# Design review: a minibinder for limonene-1,2-epoxide hydrolase

The binder covers a largely hydrophobic surface of limonene-1,2-epoxide hydrolase, made of helices, neighboring strands and proline-bearing loops, with a few polar side chains among them.

Target sequence: MTDAPTEIQAVTDFLEALEALDVDHALSFTAPGIVYQNVPLPPARGREAVERTLRAMARYGTGFEARVHHIAANGPVVLTERTDVLVAGPWRAEFWVCGTFEVHDGKITLWRDHFDWATLLAASARGVARAALTRLGR

Starting binder, 70 residues: DDDEVVLEALKGFAAFFLIMFLNFAEATGEKTKESDEKFKKFLVSFAKPFLGDNPELLEKFVDFIDDFFN

Predicted complex (target, then binder):
Amino acid sequence: MTDAPTEIQAVTDFLEALEALDVDHALSFTAPGIVYQNVPLPPARGREAVERTLRAMARYGTGFEARVHHIAANGPVVLTERTDVLVAGPWRAEFWVCGTFEVHDGKITLWRDHFDWATLLAASARGVARAALTRLGR
Amino acid sequence: DDDEVVLEALKGFAAFFLIMFLNFAEATGEKTKESDEKFKKFLVSFAKPFLGDNPELLEKFVDFIDDFFN
Repeated sequence: MTDAPTEIQAVTDFLEALEALDVDHALSFTAPGIVYQNVPLPPARGREAVERTLRAMARYGTGFEARVHHIAANGPVVLTERTDVLVAGPWRAEFWVCGTFEVHDGKITLWRDHFDWATLLAASARGVARAALTRLGR
Repeated sequence: DDDEVVLEALKGFAAFFLIMFLNFAEATGEKTKESDEKFKKFLVSFAKPFLGDNPELLEKFVDFIDDFFN
């Protein structure tokens, strides 16, 4: 733990801050010029754009998990394999994500997630169906 | 009741995808009435099977989407 590369620690701390829904704390790990991308959509550029996204997610979301299965660094590049969970009231969707981060001077300069959008849409639909069926004791 | 839980779940679903849509619109510097309407139609089409024949629930869902765009 104390031996983890600085780059891995920055990403881990960032993900933990997101799980806490602590937007200010999460932003503290980001560089002003950070690039945030959900492939294949165009990236959002700059900390202000990331801030707007995170505050909107915290406003409408009620929970987030980033269950890291694997994390590894190659210099400034940090690769993660995760299961992410989105929660908004009774809606819950989980999906598999591979993310690439770049970290420079202890700050995240790139946050690029790769996931199957069809899988995310299907998980989202199951999240609605599951909420409707929770009352039946499934 | 069950209808309320379904509506709230659909709002959660819609919120996530609306946030992603707005990020795209901001990244491209473009947000139009046409693009908003196309995305709204997508969300409504996705939601209809869960809302059944209940026009009141559909209207509440549409209102949530419209408020998000304003």

The binder's first helix supplies most of the interface, running from target R135 past W91 and W117 to P42. Its second helix meets the target between L121 and A129, and its third rests on target Y60.

All structures and outcomes here come from computation, not measurement. Each mutant is compared with the baseline, the best design so far, and every change is in the binder.

## M20->H and F50->V

Predicted binding by the M20->H, F50->V mutant trails the baseline. H20 hydrogen-bonds to target N38 but gives up methionine's packing on W117, while V50 keeps target V128 and loses A129. The reduced nonpolar coverage may outweigh the new bond.

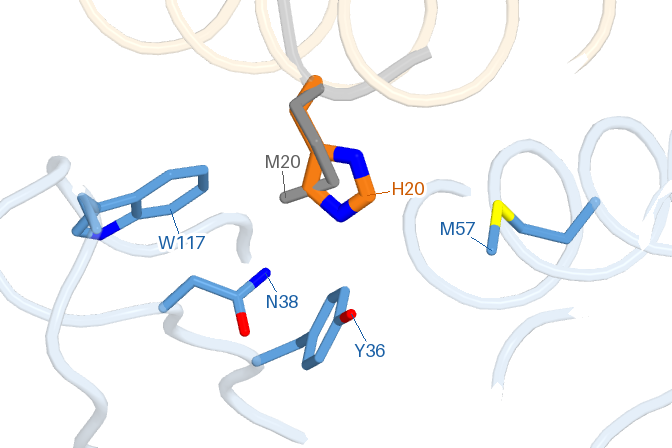
M20->H beside target N38 and W117, with the old side chain gray, the new one orange and target residues blue. Throughout, dashed lines are the polar contacts of just the one model drawn; only those that persist from model to model count as bonds in the text.

## F17->N and A27->W

Honestly, the F17->N, A27->W mutant looks like a wash in the prediction. N17 surrenders most of the ring's contact with target W117, L121 and S124, while W27 reaches target Y36 and A44. The gain may offset the loss, and neither change is kept.

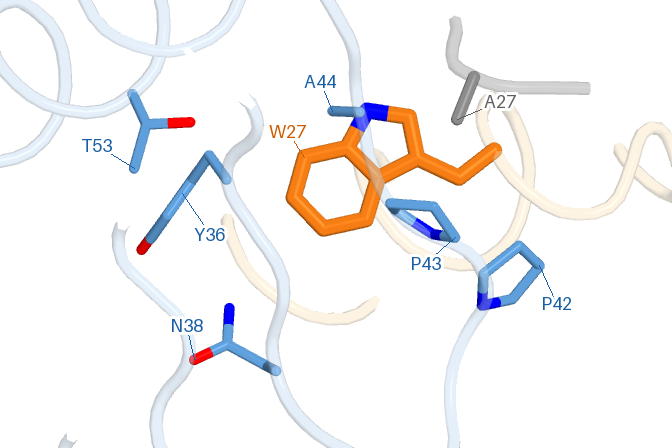
A27->W near target Y36, P42 and A44.

## F13->Y and F16->I

Following F13->Y and F16->I, this binder is expected to bind far less tightly. Both original rings lie against target W91, with F13 also meeting target L121 and S124, and F16 target M57, L86 and L120. The mutant cannot be placed reliably, so a buried hydroxyl or an underfilled pocket is only a possible cause.

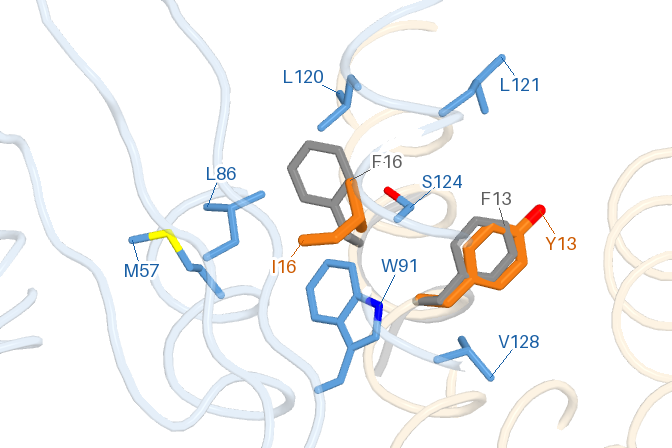
F13->Y and F16->I among target M57, L86, W91 and L121.

## D1->Y, L10->V and G12->I

The binder with D1->Y, L10->V and G12->I is a far weaker predicted hit than the baseline. Originally, D1 has no lasting contact, L10 rests on target V128, and G12 grazes target A88 and W91. No dependable complex emerges, perhaps because isoleucine needs more room than glycine leaves.

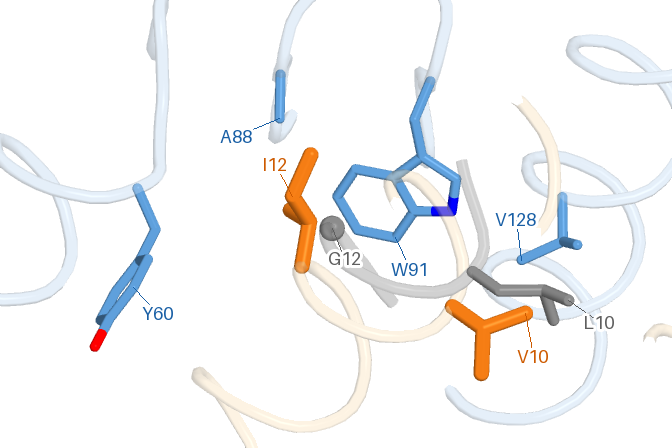
G12->I and L10->V near target A88, W91 and V128.

## D2->G and M20->I

Against the target, the D2->G, M20->I form is predicted to perform on a par with the baseline, which stays. G2 largely lets go of target R135, and I20 holds target W117 but not N38. Neither lost contact appears essential.

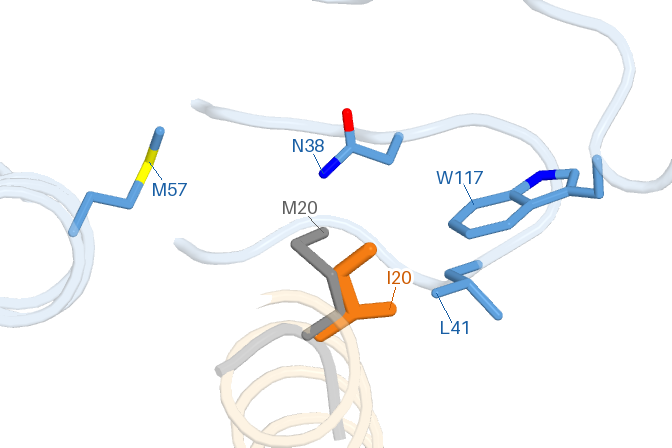
M20->I beside target N38 and W117.

## E8->F, F16->L and F46->W

With E8->F, F16->L and F46->W, interaction is predicted to be strongly disfavored. In the baseline, E8 meets target P90, F16 sits between target M57 and W91, and F46 covers target A125. The mutant's placement is uncertain. Loss of the F16 ring is again a suspect, though it is not isolated.

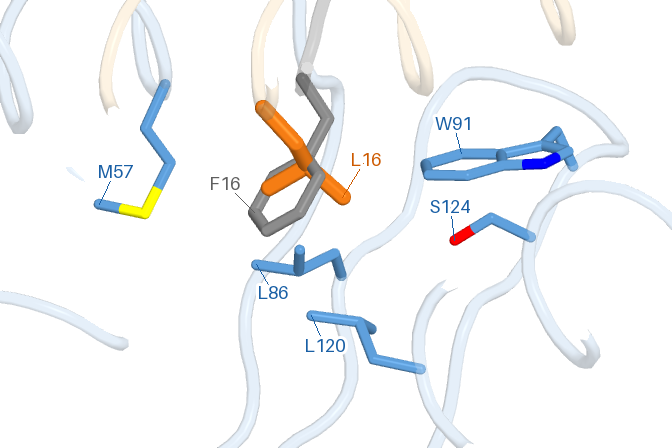
F16->L among target M57, L86, W91 and L120.

## V6->W and F17->Y

Computed binding by the V6->W, F17->Y mutant falls short of the baseline. W6 extends from target A132 onto V128 and A129. Y17 hydrogen-bonds to target S124 but trades W117 and L121 for W91. Binder V5, A9 and F13 lose contacts, suggesting that the added bulk unsettles the first helix.

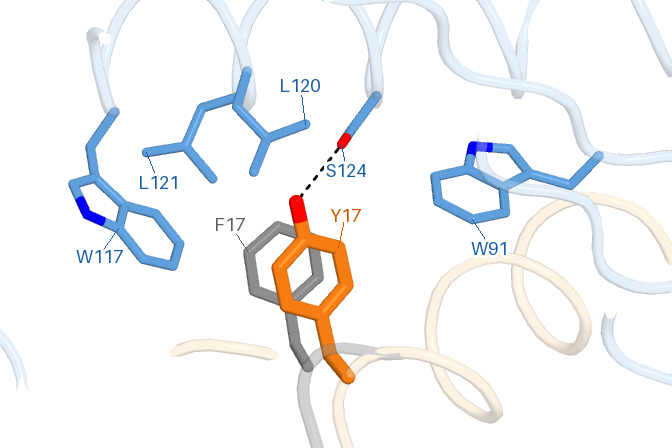
F17->Y near target W91, W117, L121 and S124.

## D2->G and V6->T

The D2->G, V6->T mutant looks like an improvement in the model and becomes the baseline. Both positions loosen their hold, G2 on target R135 and T6 on target A132. Elsewhere, binder M20, F46 and F50 gain target Y36, S124 and A125 respectively, while binder F13, F16 and F64 lose contacts. This mixed exchange does not clearly explain the gain.

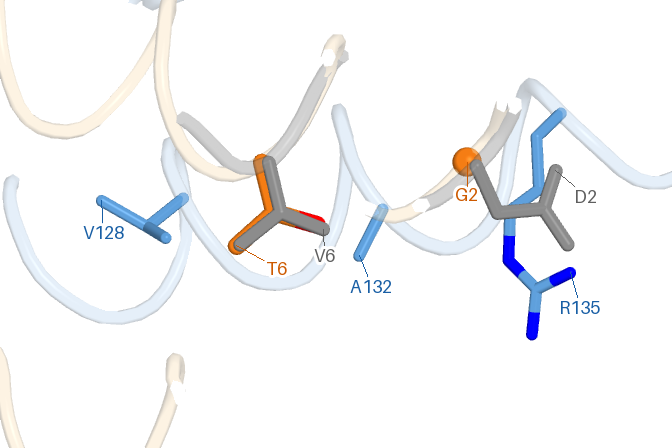
V6->T and D2->G beside target V128, A132 and R135.

## F24->L and A27->T

After F24->L and A27->T, the binder is expected to hold about as tightly as the baseline, which stands. L24 still covers target L41 and P42, and T27 still meets target A44, although binder F42 loses target L121. This target loop seems not to require an aromatic partner.

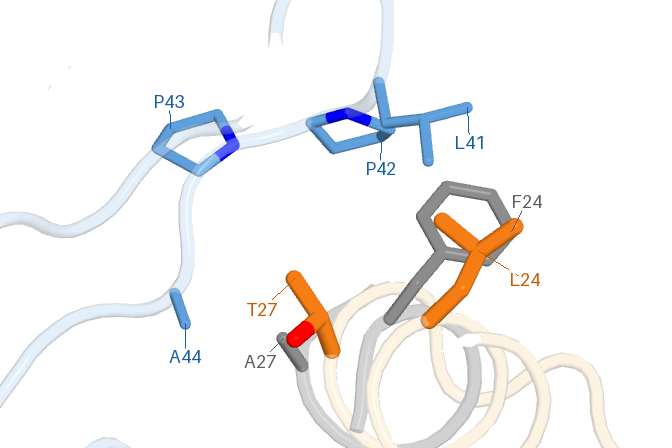
F24->L and A27->T along target L41, P42 and A44.

## A9->L and T28->M

The binder with A9->L and T28->M is a much weaker computed hit. A9 lies against target W91 and V128, whereas T28 only brushes target P42. Crowding at position 9 is plausible, but the mutant yields no trustworthy pose to confirm it.

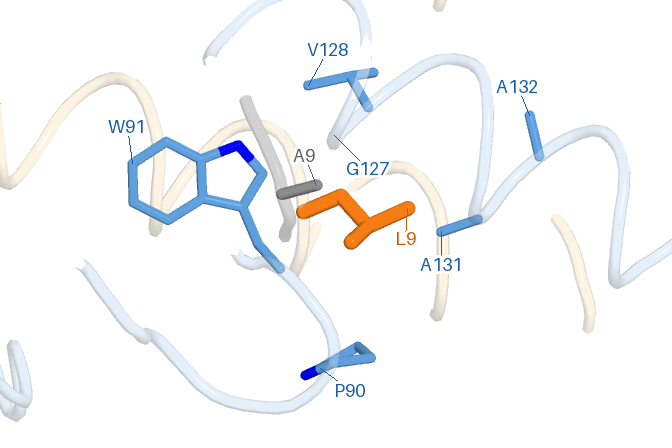
A9->L among target P90, W91 and V128.

## V5->D and N23->W

In the prediction, the V5->D, N23->W form performs far worse than the baseline. D5 brings charge to valine's nonpolar site on target P90 and A131, and hardly engages it. W23 reaches target L41, P43 and A44 but forfeits the hydrogen bond to T53. Either loss could be responsible.

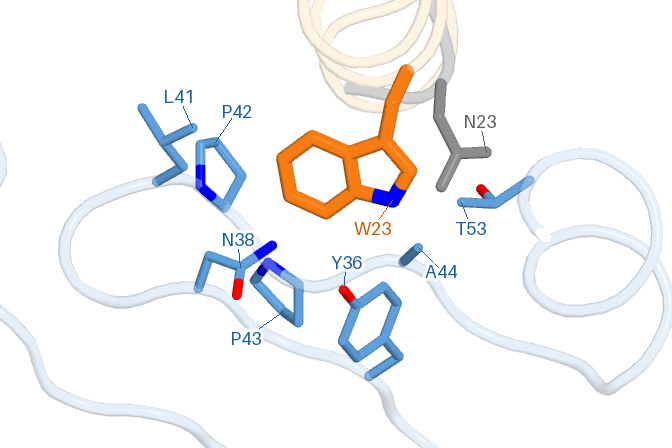
N23->W near target L41, P43, A44 and T53.

## A9->M and A27->L

Under A9->M and A27->L, the modelled interaction is heavily disfavored. The original A9 touches target W91 and V128, and A27 target A44, but the mutant has no reliable placement. Since position 27 has accepted even tryptophan, enlarging A9 is the likelier problem.

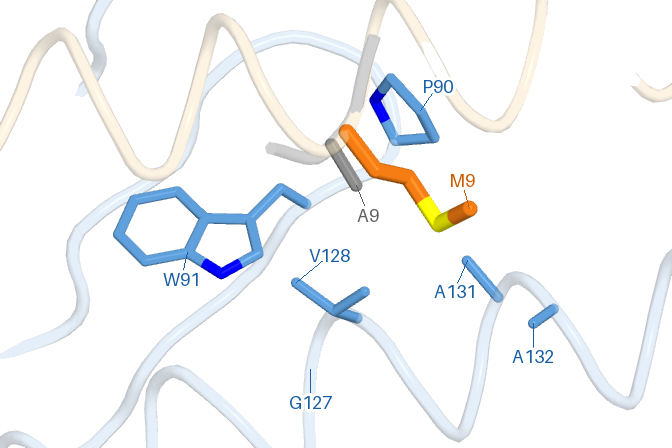
A9->M among target W91, G127 and V128.

## L10->V and F42->M

Predicted binding by the L10->V, F42->M mutant lags behind the baseline. V10 retains target V128, but M42 loses the ring's contact with target L121, and binder F46 leaves target S124. Weaker support from the second helix may be the cost.

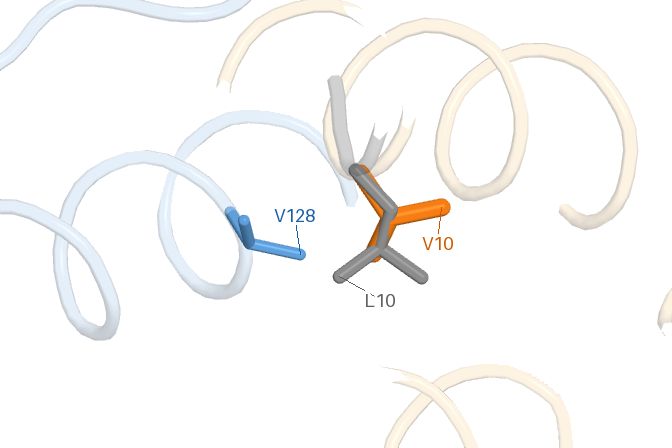
L10->V beside target V128.

## E8->H and F50->V

Frankly, the E8->H, F50->V mutant looks like a large step backward in the model. H8 no longer meets target P90. V50 reaches only target V128, where phenylalanine also spans A125 and A129, and binder F42 loses target L121. Both helices appear less well anchored.

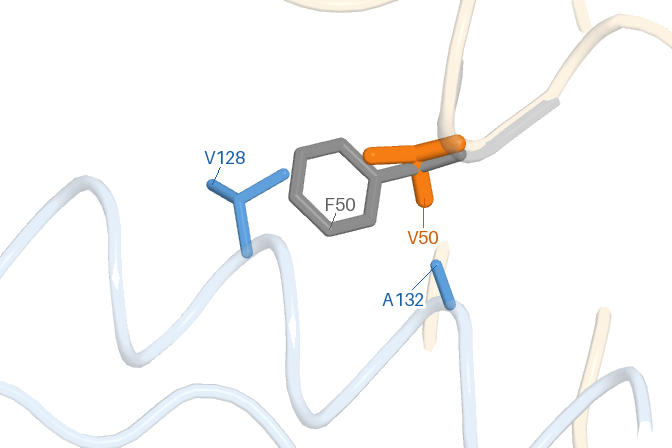
F50->V near target V128 and A132, with the old binder laid onto the new pose.

## F17->W, N23->Q and F42->W

Following F17->W, N23->Q and F42->W, this binder is predicted to bind more tightly, and all three changes enter the baseline. W17 keeps target L120 and L121, adds W117 and hydrogen-bonds to S124. Q23 preserves the bond to target T53 and adds packing there, while W42 stays on target L121. Indole offers both a broad face and a hydrogen-bond donor, which may suit position 17, but the credit belongs to the set.

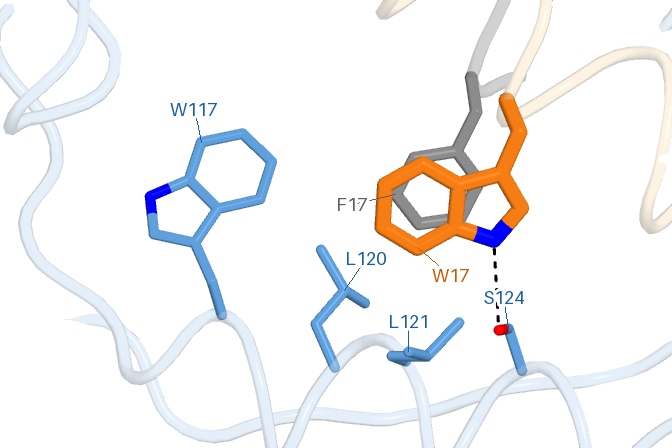
F17->W among target W117, L120, L121 and S124.

## M20->G and A27->R

The binder with M20->G and A27->R is a comparable predicted hit and is not carried forward. G20 abandons target W117, and position 27 shifts from target P42 to A44. Methionine may be dispensable now that binder W17 also covers target W117.

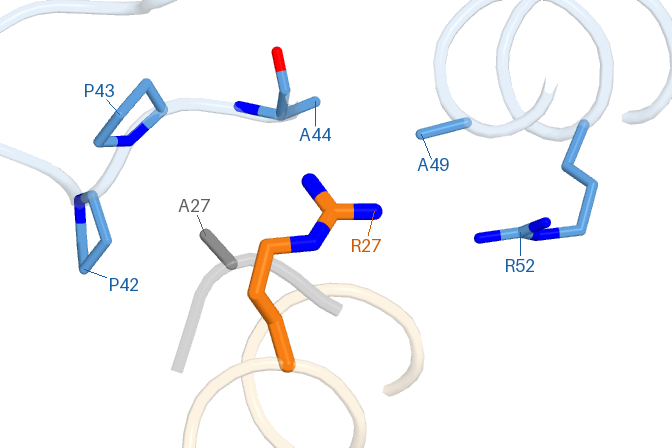
A27->R near target P42, A44 and R52.

## D3->L, F50->L and F68->Y

The D3->L, F50->L, F68->Y form is computed to perform worse than the baseline. L3 cannot make aspartate's salt bridge to target R135. L50 only skims target V128, where the ring covers V128, A129 and A132. Y68 keeps target Y60, so the first two changes are the likelier causes.

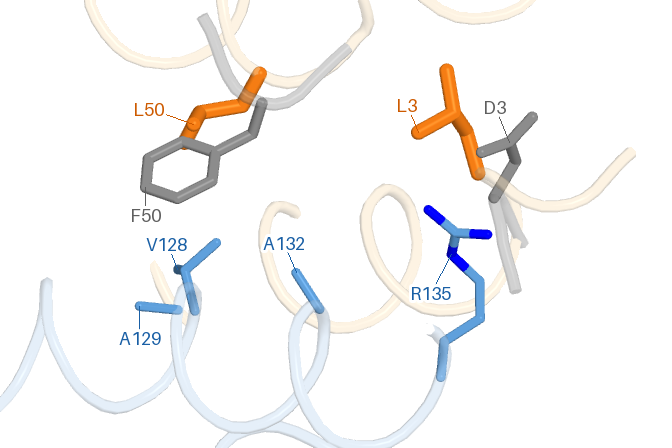
F50->L and D3->L beside target V128, A129, A132 and R135.

## F24->A and D53->N

With F24->A and D53->N, the predicted interaction is essentially unaffected, and the baseline stays. Alanine still reaches target L41, and binder loop position 53 has no persistent contact in either form. Bulk at position 24 again seems optional.

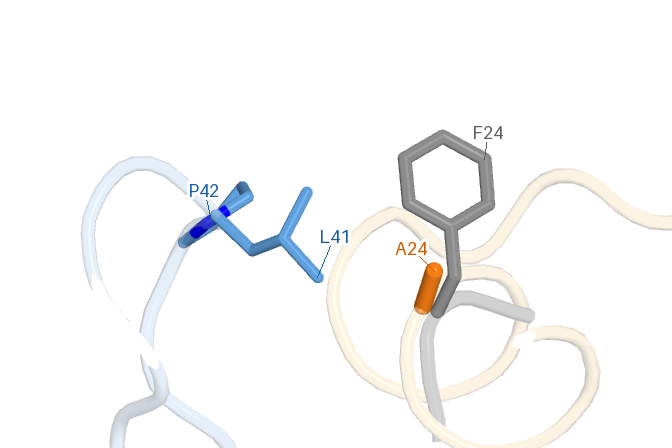
F24->A beside target L41 and P42.

## G12->A and K31->R

Predicted binding by the G12->A, K31->R mutant surpasses the baseline, and both changes are kept. A12 settles against target W91, which glycine only grazes, although binder M20 loses target W117. Loop position 31 makes no steady contact before or after. The new methyl plausibly fills a small gap, but it is not tested alone.

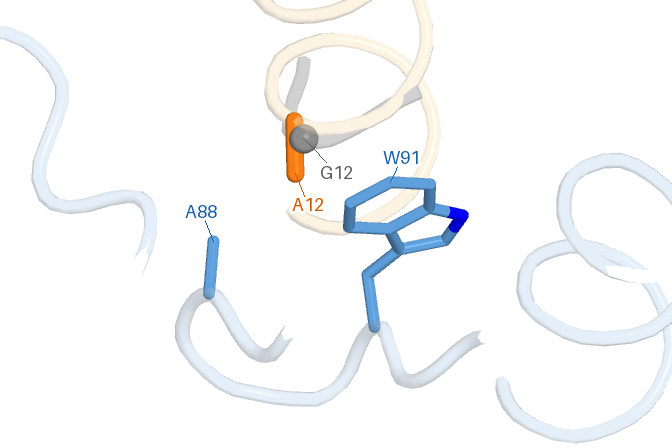
G12->A beside target A88 and W91.

## D2->G, V6->T, G12->A, F17->W, N23->Q, K31->R and F42->W together

These retained changes make the best design overall, with a confidently modelled interface and far better predicted binding than the start.

Final binder: DGDEVTLEALKAFAAFWLIMFLQFAEATGERTKESDEKFKKWLVSFAKPFLGDNPELLEKFVDFIDDFFN

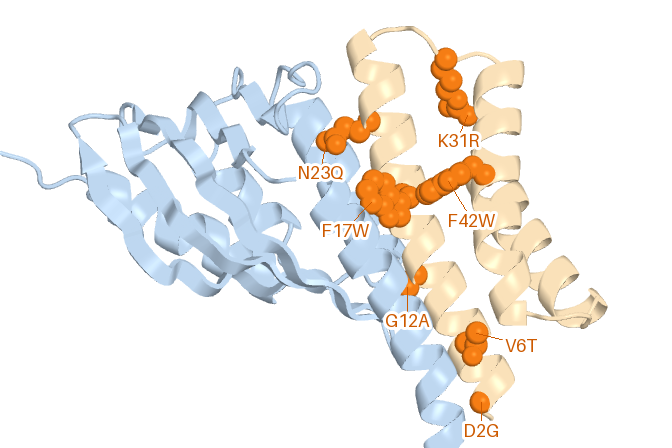
The final complex, with the target pale blue, the binder pale orange and side chains that differ from the start as orange spheres.

## What this target wants

Every mutant combines changes, so preferences at single positions are inferences. The predictions favor an aromatic center on the first helix: F13 along target L121 to V128, F16 against target M57, L86 and W91, and W17 covering target W117 while bonding to S124. Beside it they favor alanine at positions 9 and 12, and nonpolar V5 against target P90 and A131.

On the second helix they favor large rings, with W42, F46 and F50 lining the target from L121 to A129. Polar side chains belong where they have partners: Q23 bonds to target T53, while D3 and E26 form salt bridges with target R135 and R52. Binder positions 20, 24 and 27 offer the most evident freedom.

The changes to avoid are those that accompany predicted losses: bulk at 9 or 12, smaller aliphatic replacements for the rings at 16, 42 or 50, negative charge at 5, and a residue at 23 that gives up the hydrogen bond to target T53.